# Reading an antibody interface on a DUF6265 protein

How does an antibody grip a surface where acidic loops surround exposed hydrophobic side chains? Covering greasy groups is favorable, but covering a charge strips away its water, a cost that polar partners must repay. This site, on a DUF6265 domain-containing protein from Bacteroidota, poses both problems.

Target sequence: MKKLILIILPLLIFSCKNPAASLVVTEAEATNFDWLLGNWRRTNEQEDRETFESWSKKNKTEYHGFGYTLQNNDTIWKETINLVELNGIWRFEVAGKGETKPTVFKLTKFGKEEFICENPENEFPKLIQYYKEADNLKAMITDEEMKISFNFKKIHSLKKK

Starting antibody Fv: VH: QVQLVQSGAEVRKPGASVKVSCKASGDTFTNSEISWVRQAPGQGLEWMGGIFFFSDKTNYAQAFQGRVTITANESTSTAYMELSSLRSEDTAIYYCARTVAPADFFPYWGAGTLVTVSS VL: DIQMTQSPSTLSASIGDRVTITCRASEGISGVHAWYQQKPGKAPKLLIYKENGLRSGAPSRFSGSGSGTDFTLTISSLQPDDFATYYCQQYYNSPYTFGGGTKLEIK

The two are predicted to dock like this:
Amino acid sequence: MKKLILIILPLLIFSCKNPAASLVVTEAEATNFDWLLGNWRRTNEQEDRETFESWSKKNKTEYHGFGYTLQNNDTIWKETINLVELNGIWRFEVAGKGETKPTVFKLTKFGKEEFICENPENEFPKLIQYYKEADNLKAMITDEEMKISFNFKKIHSLKKK
Amino acid sequence: QVQLVQSGAEVRKPGASVKVSCKASGDTFTNSEISWVRQAPGQGLEWMGGIFFFSDKTNYAQAFQGRVTITANESTSTAYMELSSLRSEDTAIYYCARTVAPADFFPYWGAGTLVTVSS
Amino acid sequence: DIQMTQSPSTLSASIGDRVTITCRASEGISGVHAWYQQKPGKAPKLLIYKENGLRSGAPSRFSGSGSGTDFTLTISSLQPDDFATYYCQQYYNSPYTFGGGTKLEIK
Repeated sequence: MKKLILIILPLLIFSCKNPAASLVVTEAEATNFDWLLGNWRRTNEQEDRETFESWSKKNKTEYHGFGYTLQNNDTIWKETINLVELNGIWRFEVAGKGETKPTVFKLTKFGKEEFICENPENEFPKLIQYYKEADNLKAMITDEEMKISFNFKKIHSLKKK
Repeated sequence: QVQLVQSGAEVRKPGASVKVSCKASGDTFTNSEISWVRQAPGQGLEWMGGIFFFSDKTNYAQAFQGRVTITANESTSTAYMELSSLRSEDTAIYYCARTVAPADFFPYWGAGTLVTVSS
Repeated sequence: DIQMTQSPSTLSASIGDRVTITCRASEGISGVHAWYQQKPGKAPKLLIYKENGLRSGAPSRFSGSGSGTDFTLTISSLQPDDFATYYCQQYYNSPYTFGGGTKLEIK
């Protein structure tokens, strides 16, 4: 007579919990580049220019960036950017107007809301950094002699043109 | 290394025109601006205008509007400045200078081209 | 056009001196300016750009400061290589004008 066979029900409840699996899923989501997504306007530039940058996600291994600058309502500069994973390595591929072969920067560091990519064979820049600071996006381009910073605020839509 | 190689010294008579070239070496310049800055003997620096290789859009200082023409050949990475209706006060060293995309400060300068206007 | 007024036009100083060169814009330029050094027979050389950032090859004794309409270039301890002409430039709005220059001479 052993009614102590028992309250196995509590043990089954513990077996259904796996907090480690939940944490792994959360960390995997935090390591992507979704913090780039949206439309951004540069705040630290000269009065006669307006610079915008837009990021979208194609899939877990591919993001698209588009940057342009207006002066007196004319587009004076634009680039397309592919941030893509290939063979375990993330690449930052930049192409300007009429360029069919992108300039490739290899990601050498990335974290929760940051990455650094490098191309030492490029004249300028040799290093590009993006990072999130509160609700703002920041970028920096540099070589051995110069550092140029970009401060971006999020906006609802790009300026037409 | 980014280098700007300018054409040689020029001598002209008043009323003539002069065309100075500036060849940029190094990587792509599709997002570059080449500006022209002159310096008369014993004088300061004077921005004349600039051109974007991307769009061929030009921007001229009002003082030179109508006399200066700035052009570019993207395939050769070369900018040109032509100054017409020359006067003796146009005697100066003419520099080309290059920006990197975001701003009109000048980290890269050519060695300058002396243009002498004398009768 | 935004005018850039430098003072003094000529400055005599000795090696080891702390020197200050000033530049005033005719209107607010939100700090969007640069400083150049020029030696005789040579092209100008960028020293200071946006937000008073020192160009990485320039000596640390050079610094920029100021906001609104008033800007300064400071050399903390003058060296022989620093005797040159210095120009400020605004690039806030076209035309991107230069100051008249400050010639720094040996006392």

All structures and effects on binding here come from computation, not measurement. Numbering is sequential along each chain. Antibody residues are labelled VH or VL, and unlabelled residues are the target's. Each round mutates the parent, the best design so far.

## Round 1

Q: What happens with VH N31R and VL N93R?

A: The design is predicted to bind better and becomes the parent. In CDR-H1, VH N31 lay against W77 and hydrogen-bonded to E79; arginine makes a salt bridge with E79 instead. VL 93, in CDR-L3, only grazes E47 and D48 either way. Positive charge plausibly suits these acidic surroundings, though neither mutation is tested alone.

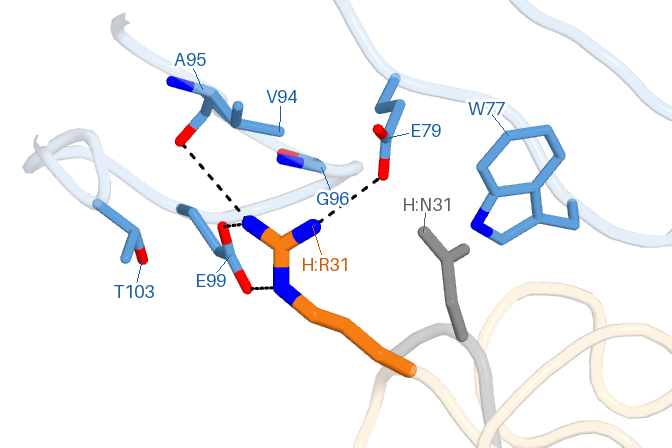
VH N31R near W77, E79 and E99, with the old side chain gray, the new one orange and target residues blue. Only one of the repeated predictions is pictured each time, with dashes for its possible hydrogen bonds; the text counts only contacts that most of the models share.

## Round 2

Q: How does VH G26S/R31Q/F52I fare?

A: The modelled interaction gets weaker. VH S26 gains a hydrogen bond to E123, but VH Q31 loses the E79 bridge, and VH I52 in CDR-H2 keeps I76 while releasing R49. An aromatic face may suit arginine better than a branched chain does. The pose also shifts, which blurs the explanation.

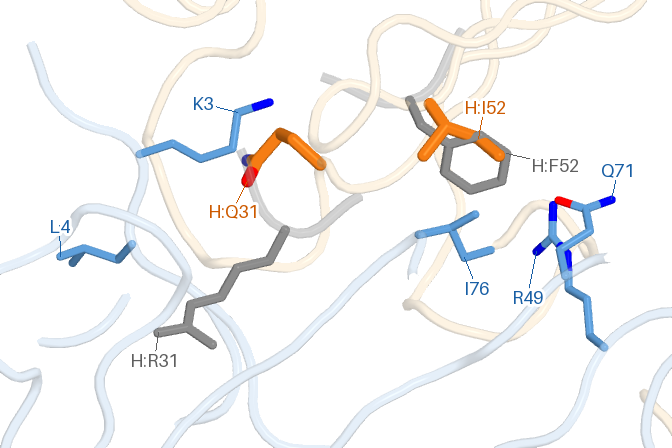
VH R31Q/F52I near R49, Q71 and I76, with the old binder laid onto the new pose.

## Round 3

Q: What about VH F52Y with VL Y49D/S56R?

A: This variant is predicted to bind worse. VH Y52 also loses R49, so a ring alone does not preserve that contact. In the framework, VL D49 gives up tyrosine's packing and backbone hydrogen bond at K147. VL R56 in CDR-L2 trades a bond to the E145 backbone for bonds to those of D143 and E144, apparently without making up the losses.

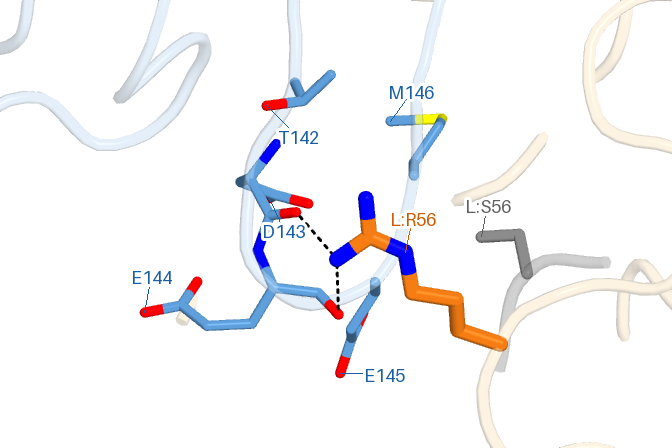
VL S56R beside target residues T142 to M146.

## Round 4

Q: How does CDR-L3 respond to VL Y92S/S94F?

A: Binding is much less likely, by the model. VL S92 keeps the backbone bond to E47 but loses the ring's packing on Q46 and E47. VL F94 drops the backbone bond to D48, and VL Y96 loses its own bond there. This polar loop seems to need a close fit.

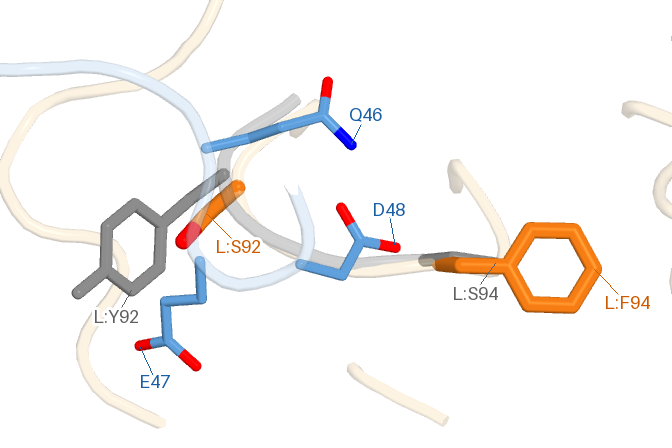
VL Y92S/S94F beside Q46, E47 and D48.

## Round 5

Q: What follows from VH E33D and VL Y49E?

A: Predicted binding is about the same, and the parent stays. The shorter VH D33 loses the salt bridge to R49, and VL E49 leaves K147. Those contacts may be dispensable, or offset as VH V100 gains I148 and VH P102 gains T69.

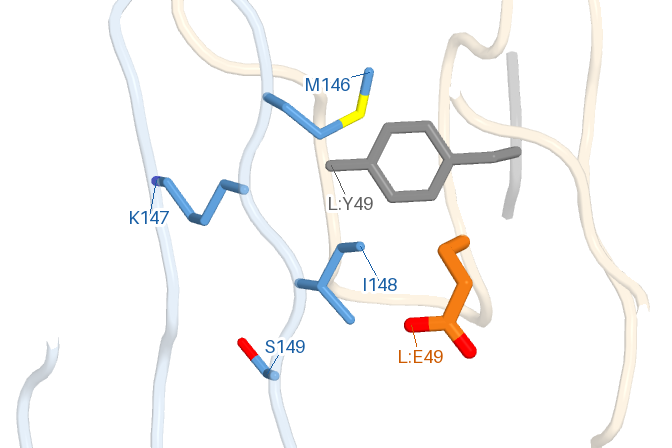
VL Y49E near target residues M146 to S149.

## Round 6

Q: Where does VH F54L with VL Y92G/Y96F lead?

A: It is predicted to destabilize the complex greatly. VH L54 still rests on W77 and K97. However, VL G92 loses its hold on Q46 and E47, and VL F96, lacking a hydroxyl, loses hydrogen bonds to Q46, D48 and Q71. The VL changes are the likelier cause.

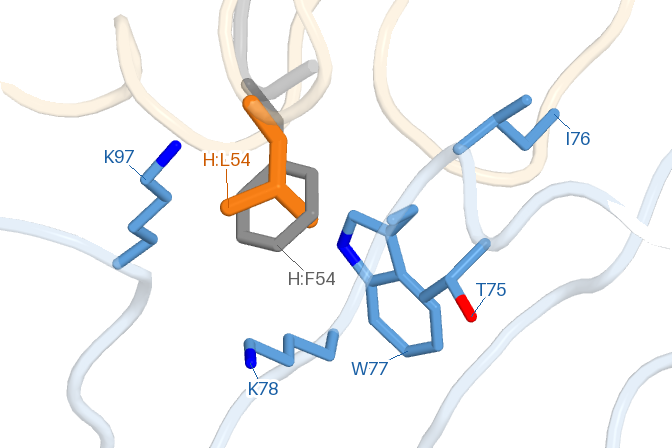
VH F54L near I76, W77, K78 and K97.

## Round 7

Q: What do VH V100I and VL S56N do?

A: The pair is inferior by the score. In CDR-H3, VH V100 touched both F124 and M146, whereas isoleucine keeps only F124. VL N56 loses serine's packing and backbone bond at E145. Slightly larger side chains may fit poorly here.

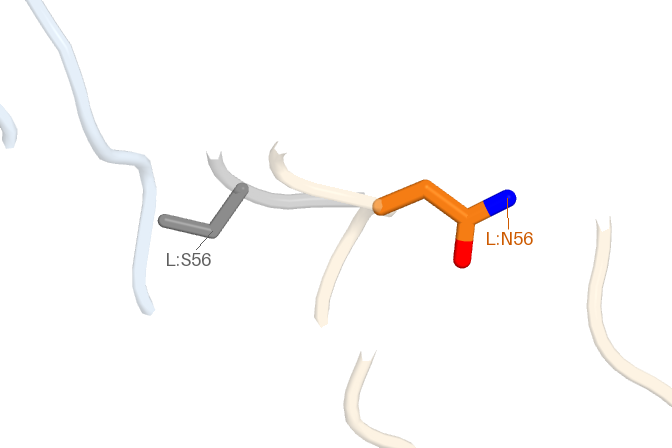
VL S56N, with the old binder laid onto the new pose and no target residue close enough to draw.

## Round 8

Q: And VH G26I/F54L with VL V32I?

A: The modelled interaction is essentially unchanged, so the parent remains. VH I26 makes no lasting contact and VH L54 loosens from W77 and K97, while VL I32 in CDR-L1 gains packing on E45 and Q46. Tolerance of VH F54L here supports blaming the VL mutations in round 6.

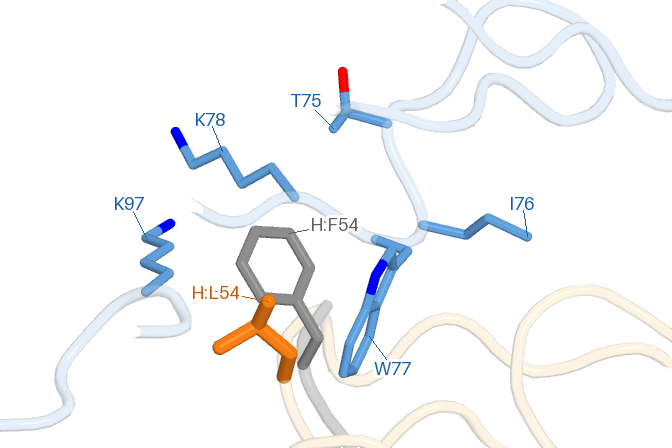
VH F54L alongside W77, K78 and K97.

## Round 9

Q: What comes of VH D104G with VL L54M/S56I?

A: The design is less likely to bind, by the model. VH G104 gives up a hydrogen bond to Q46 and a salt bridge to R49. VL M54 merely brushes K147, while VL I56 spreads over T142 and E145 to K147. The lost CDR-H3 bonds may outweigh that packing, although every replacement of VL S56 has accompanied a decline.

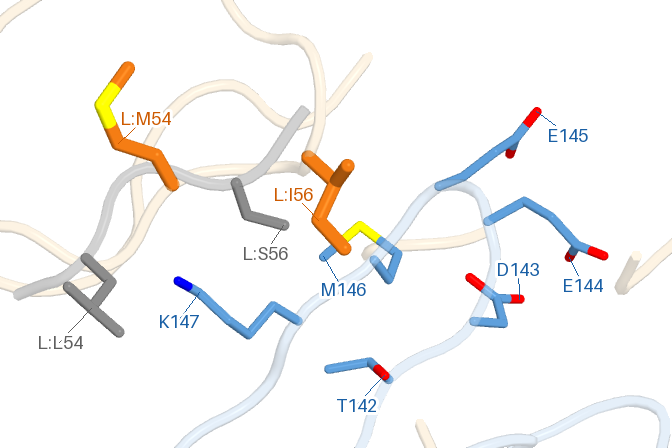
VL L54M/S56I near T142 to K147, with the old binder laid onto the new pose.

## Round 10

Q: How about VH R31M with VL Y92M/S94K?

A: Predicted binding is far worse. VH M31 exchanges the E79 bridge for packing on W77. VL M92 loses Q46 and the backbone bond to E47, while VL K94 abandons its D48 bond and brings positive charge near R49. VL Y96 also releases Q46 and D48. Even beside an acidic loop, a cation can meet a repelling neighbor.

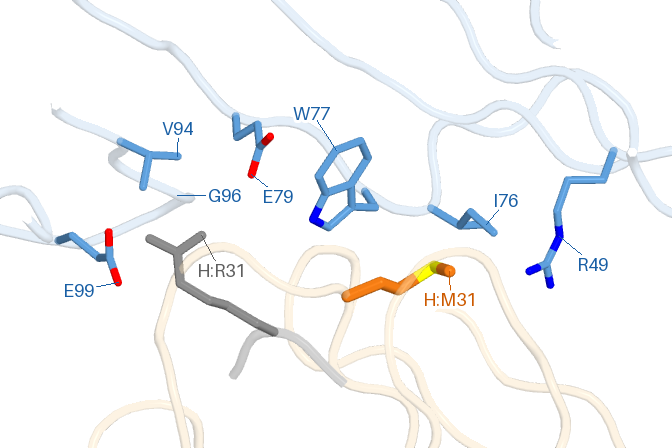
VH R31M near W77, E79 and E99.

## Round 11

Q: What is the effect of VH E33Q and VL R93L?

A: The modelled interaction gets much weaker. VH Q33 cannot form the R49 salt bridge, and VL L93 puts hydrocarbon against E47. Since round 5 tolerates losing that bridge, removing the cation beside E47 and D48 may matter more, but the contacts do not settle it.

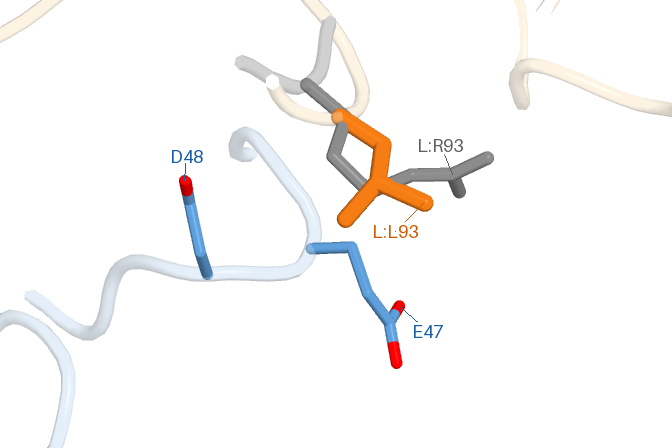
VL R93L beside E47 and D48.

## Round 12

Q: What does VH D27K/F52D/Y108L bring?

A: It is far inferior by the score. VH K27 removes a like-charge pairing with E123, and VH L108 keeps contact with M146. VH D52, however, loses the packing on R49 and I76. Stripping that hydrophobic cover is a plausible cause, though VH R31 also loses E79.

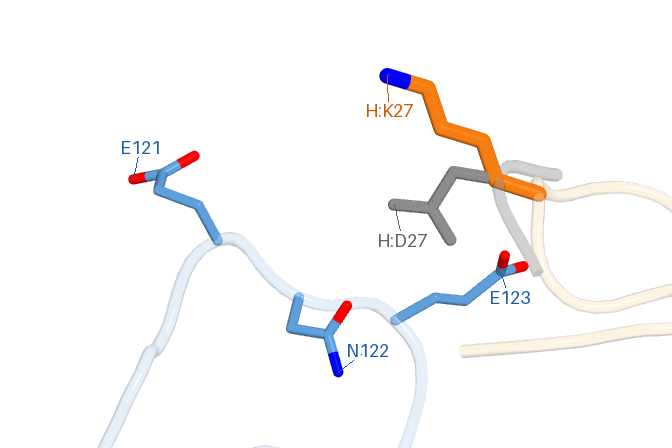
VH D27K near E121, N122 and E123.

## Round 13

Q: What happens with VH V100P and VL V32Y/R55F?

A: These mutations are predicted to stabilize the complex, and all pass into the new parent. VH P100 keeps F124 and M146, perhaps while stiffening the loop. Where valine hardly reached Q46, VL Y32 lies against E45 and Q46 and hydrogen-bonds to the N44 and E45 backbone. VL F55 replaces a glancing arginine contact with packing on E145 and M146. The rings probably fill space left open before, but the credit cannot be divided.

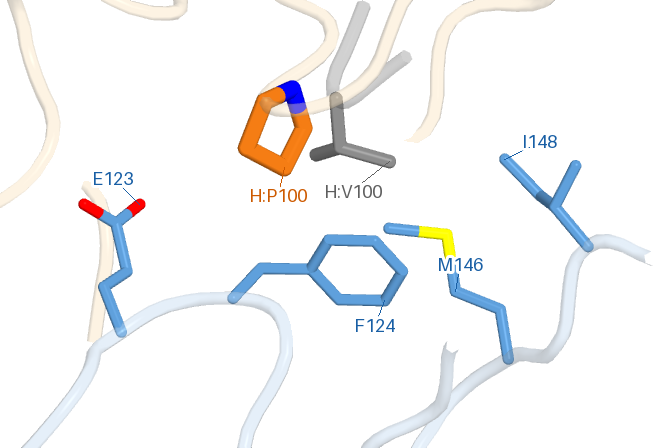
VH V100P near F124, M146 and I148.

## Round 14

Q: How does VH R31N/K57T/D104S compare?

A: The model finds binding about equally likely, and the parent is kept. VH R31 now bridges to E99 and bonds to T103 and the V94 backbone; asparagine retains only its W77 packing. VH T57 still touches D74 and I76. VH S104 holds Q46 and swaps the R49 salt bridge for a hydrogen bond. Either the arginine is dispensable here or another change compensates.

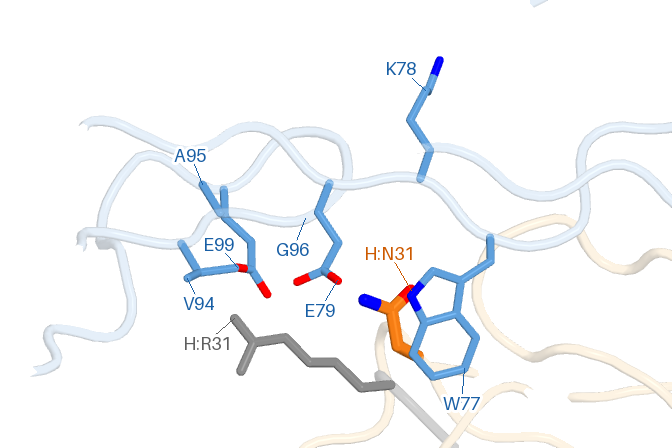
VH R31N near W77, V94 and E99.

## Round 15

Q: What about VH D27Y/T30K?

A: Predicted binding hardly moves, leaving the parent in place. VH Y27 sheds both a like-charge pairing and a backbone hydrogen bond at E123, effects that may cancel. VH K30 loses threonine's bond to E99 without forming a salt bridge.

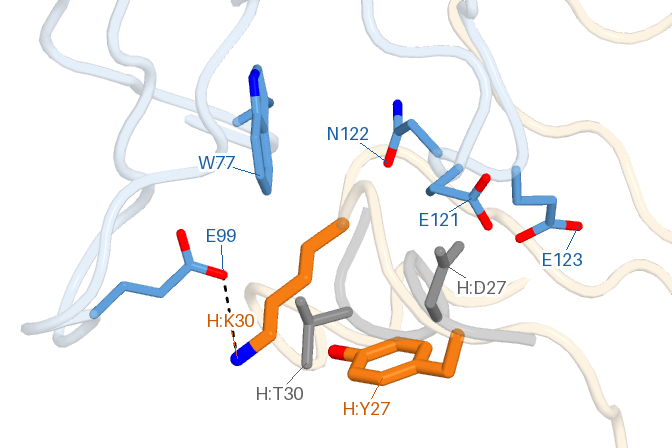
VH D27Y/T30K near W77, E99 and E123.

## Round 16

Q: What results from VH F54A/A101I/D104S?

A: The design is predicted to bind better, and all the mutations are kept. VH A54 surrenders packing on W77, K78, G96 and K97. VH I101 extends alanine's F124 contact to I148, and VH S104 again hydrogen-bonds to Q46 and R49. Fuller hydrophobic cover is a reasonable explanation, though no variant isolates it.

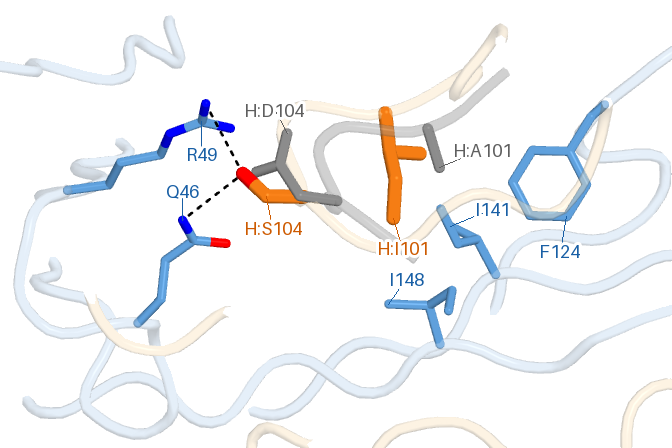
VH A101I/D104S near Q46, R49, F124 and I148.

## What this target wants

The round 16 design is the best overall, predicted to bind far better than the start, with a confidently modelled interface. It carries VH N31R/F54A/V100P/A101I/D104S and VL V32Y/R55F/N93R.

Final sequence: VH: QVQLVQSGAEVRKPGASVKVSCKASGDTFTRSEISWVRQAPGQGLEWMGGIFFASDKTNYAQAFQGRVTITANESTSTAYMELSSLRSEDTAIYYCARTPIPASFFPYWGAGTLVTVSS VL: DIQMTQSPSTLSASIGDRVTITCRASEGISGYHAWYQQKPGKAPKLLIYKENGLFSGAPSRFSGSGSGTDFTLTISSLQPDDFATYYCQQYYRSPYTFGGGTKLEIK

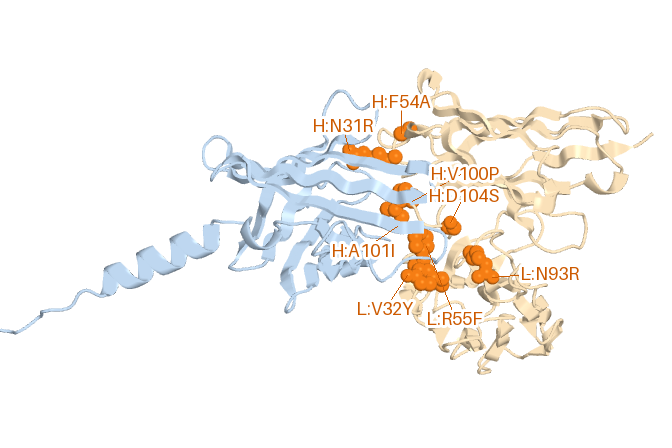
The final complex, with the target pale blue, the binder pale orange and side chains that differ from the start as orange spheres.

Because mutations come in groups, these preferences are inferences. The predictions favor hydrophobic cover over F124, M146 and I148, from VH P100, I101 and F105 and VL F55, along with phenylalanine at VH 52 against R49 and I76.

Along N44 to D48, they favor tyrosines at VL 32, 92 and 96, a small serine at VL 94 and arginine at VL 93. VH 104 appears to need a hydrogen-bonding side chain for Q46 and R49, though not a charged one. Arginine suits VH 31 without being essential, and VH 54 can be small.

They disfavor replacing VH F52, VL Y92 or VL S56, removing the VL Y96 hydroxyl, and placing positive charge close to R49.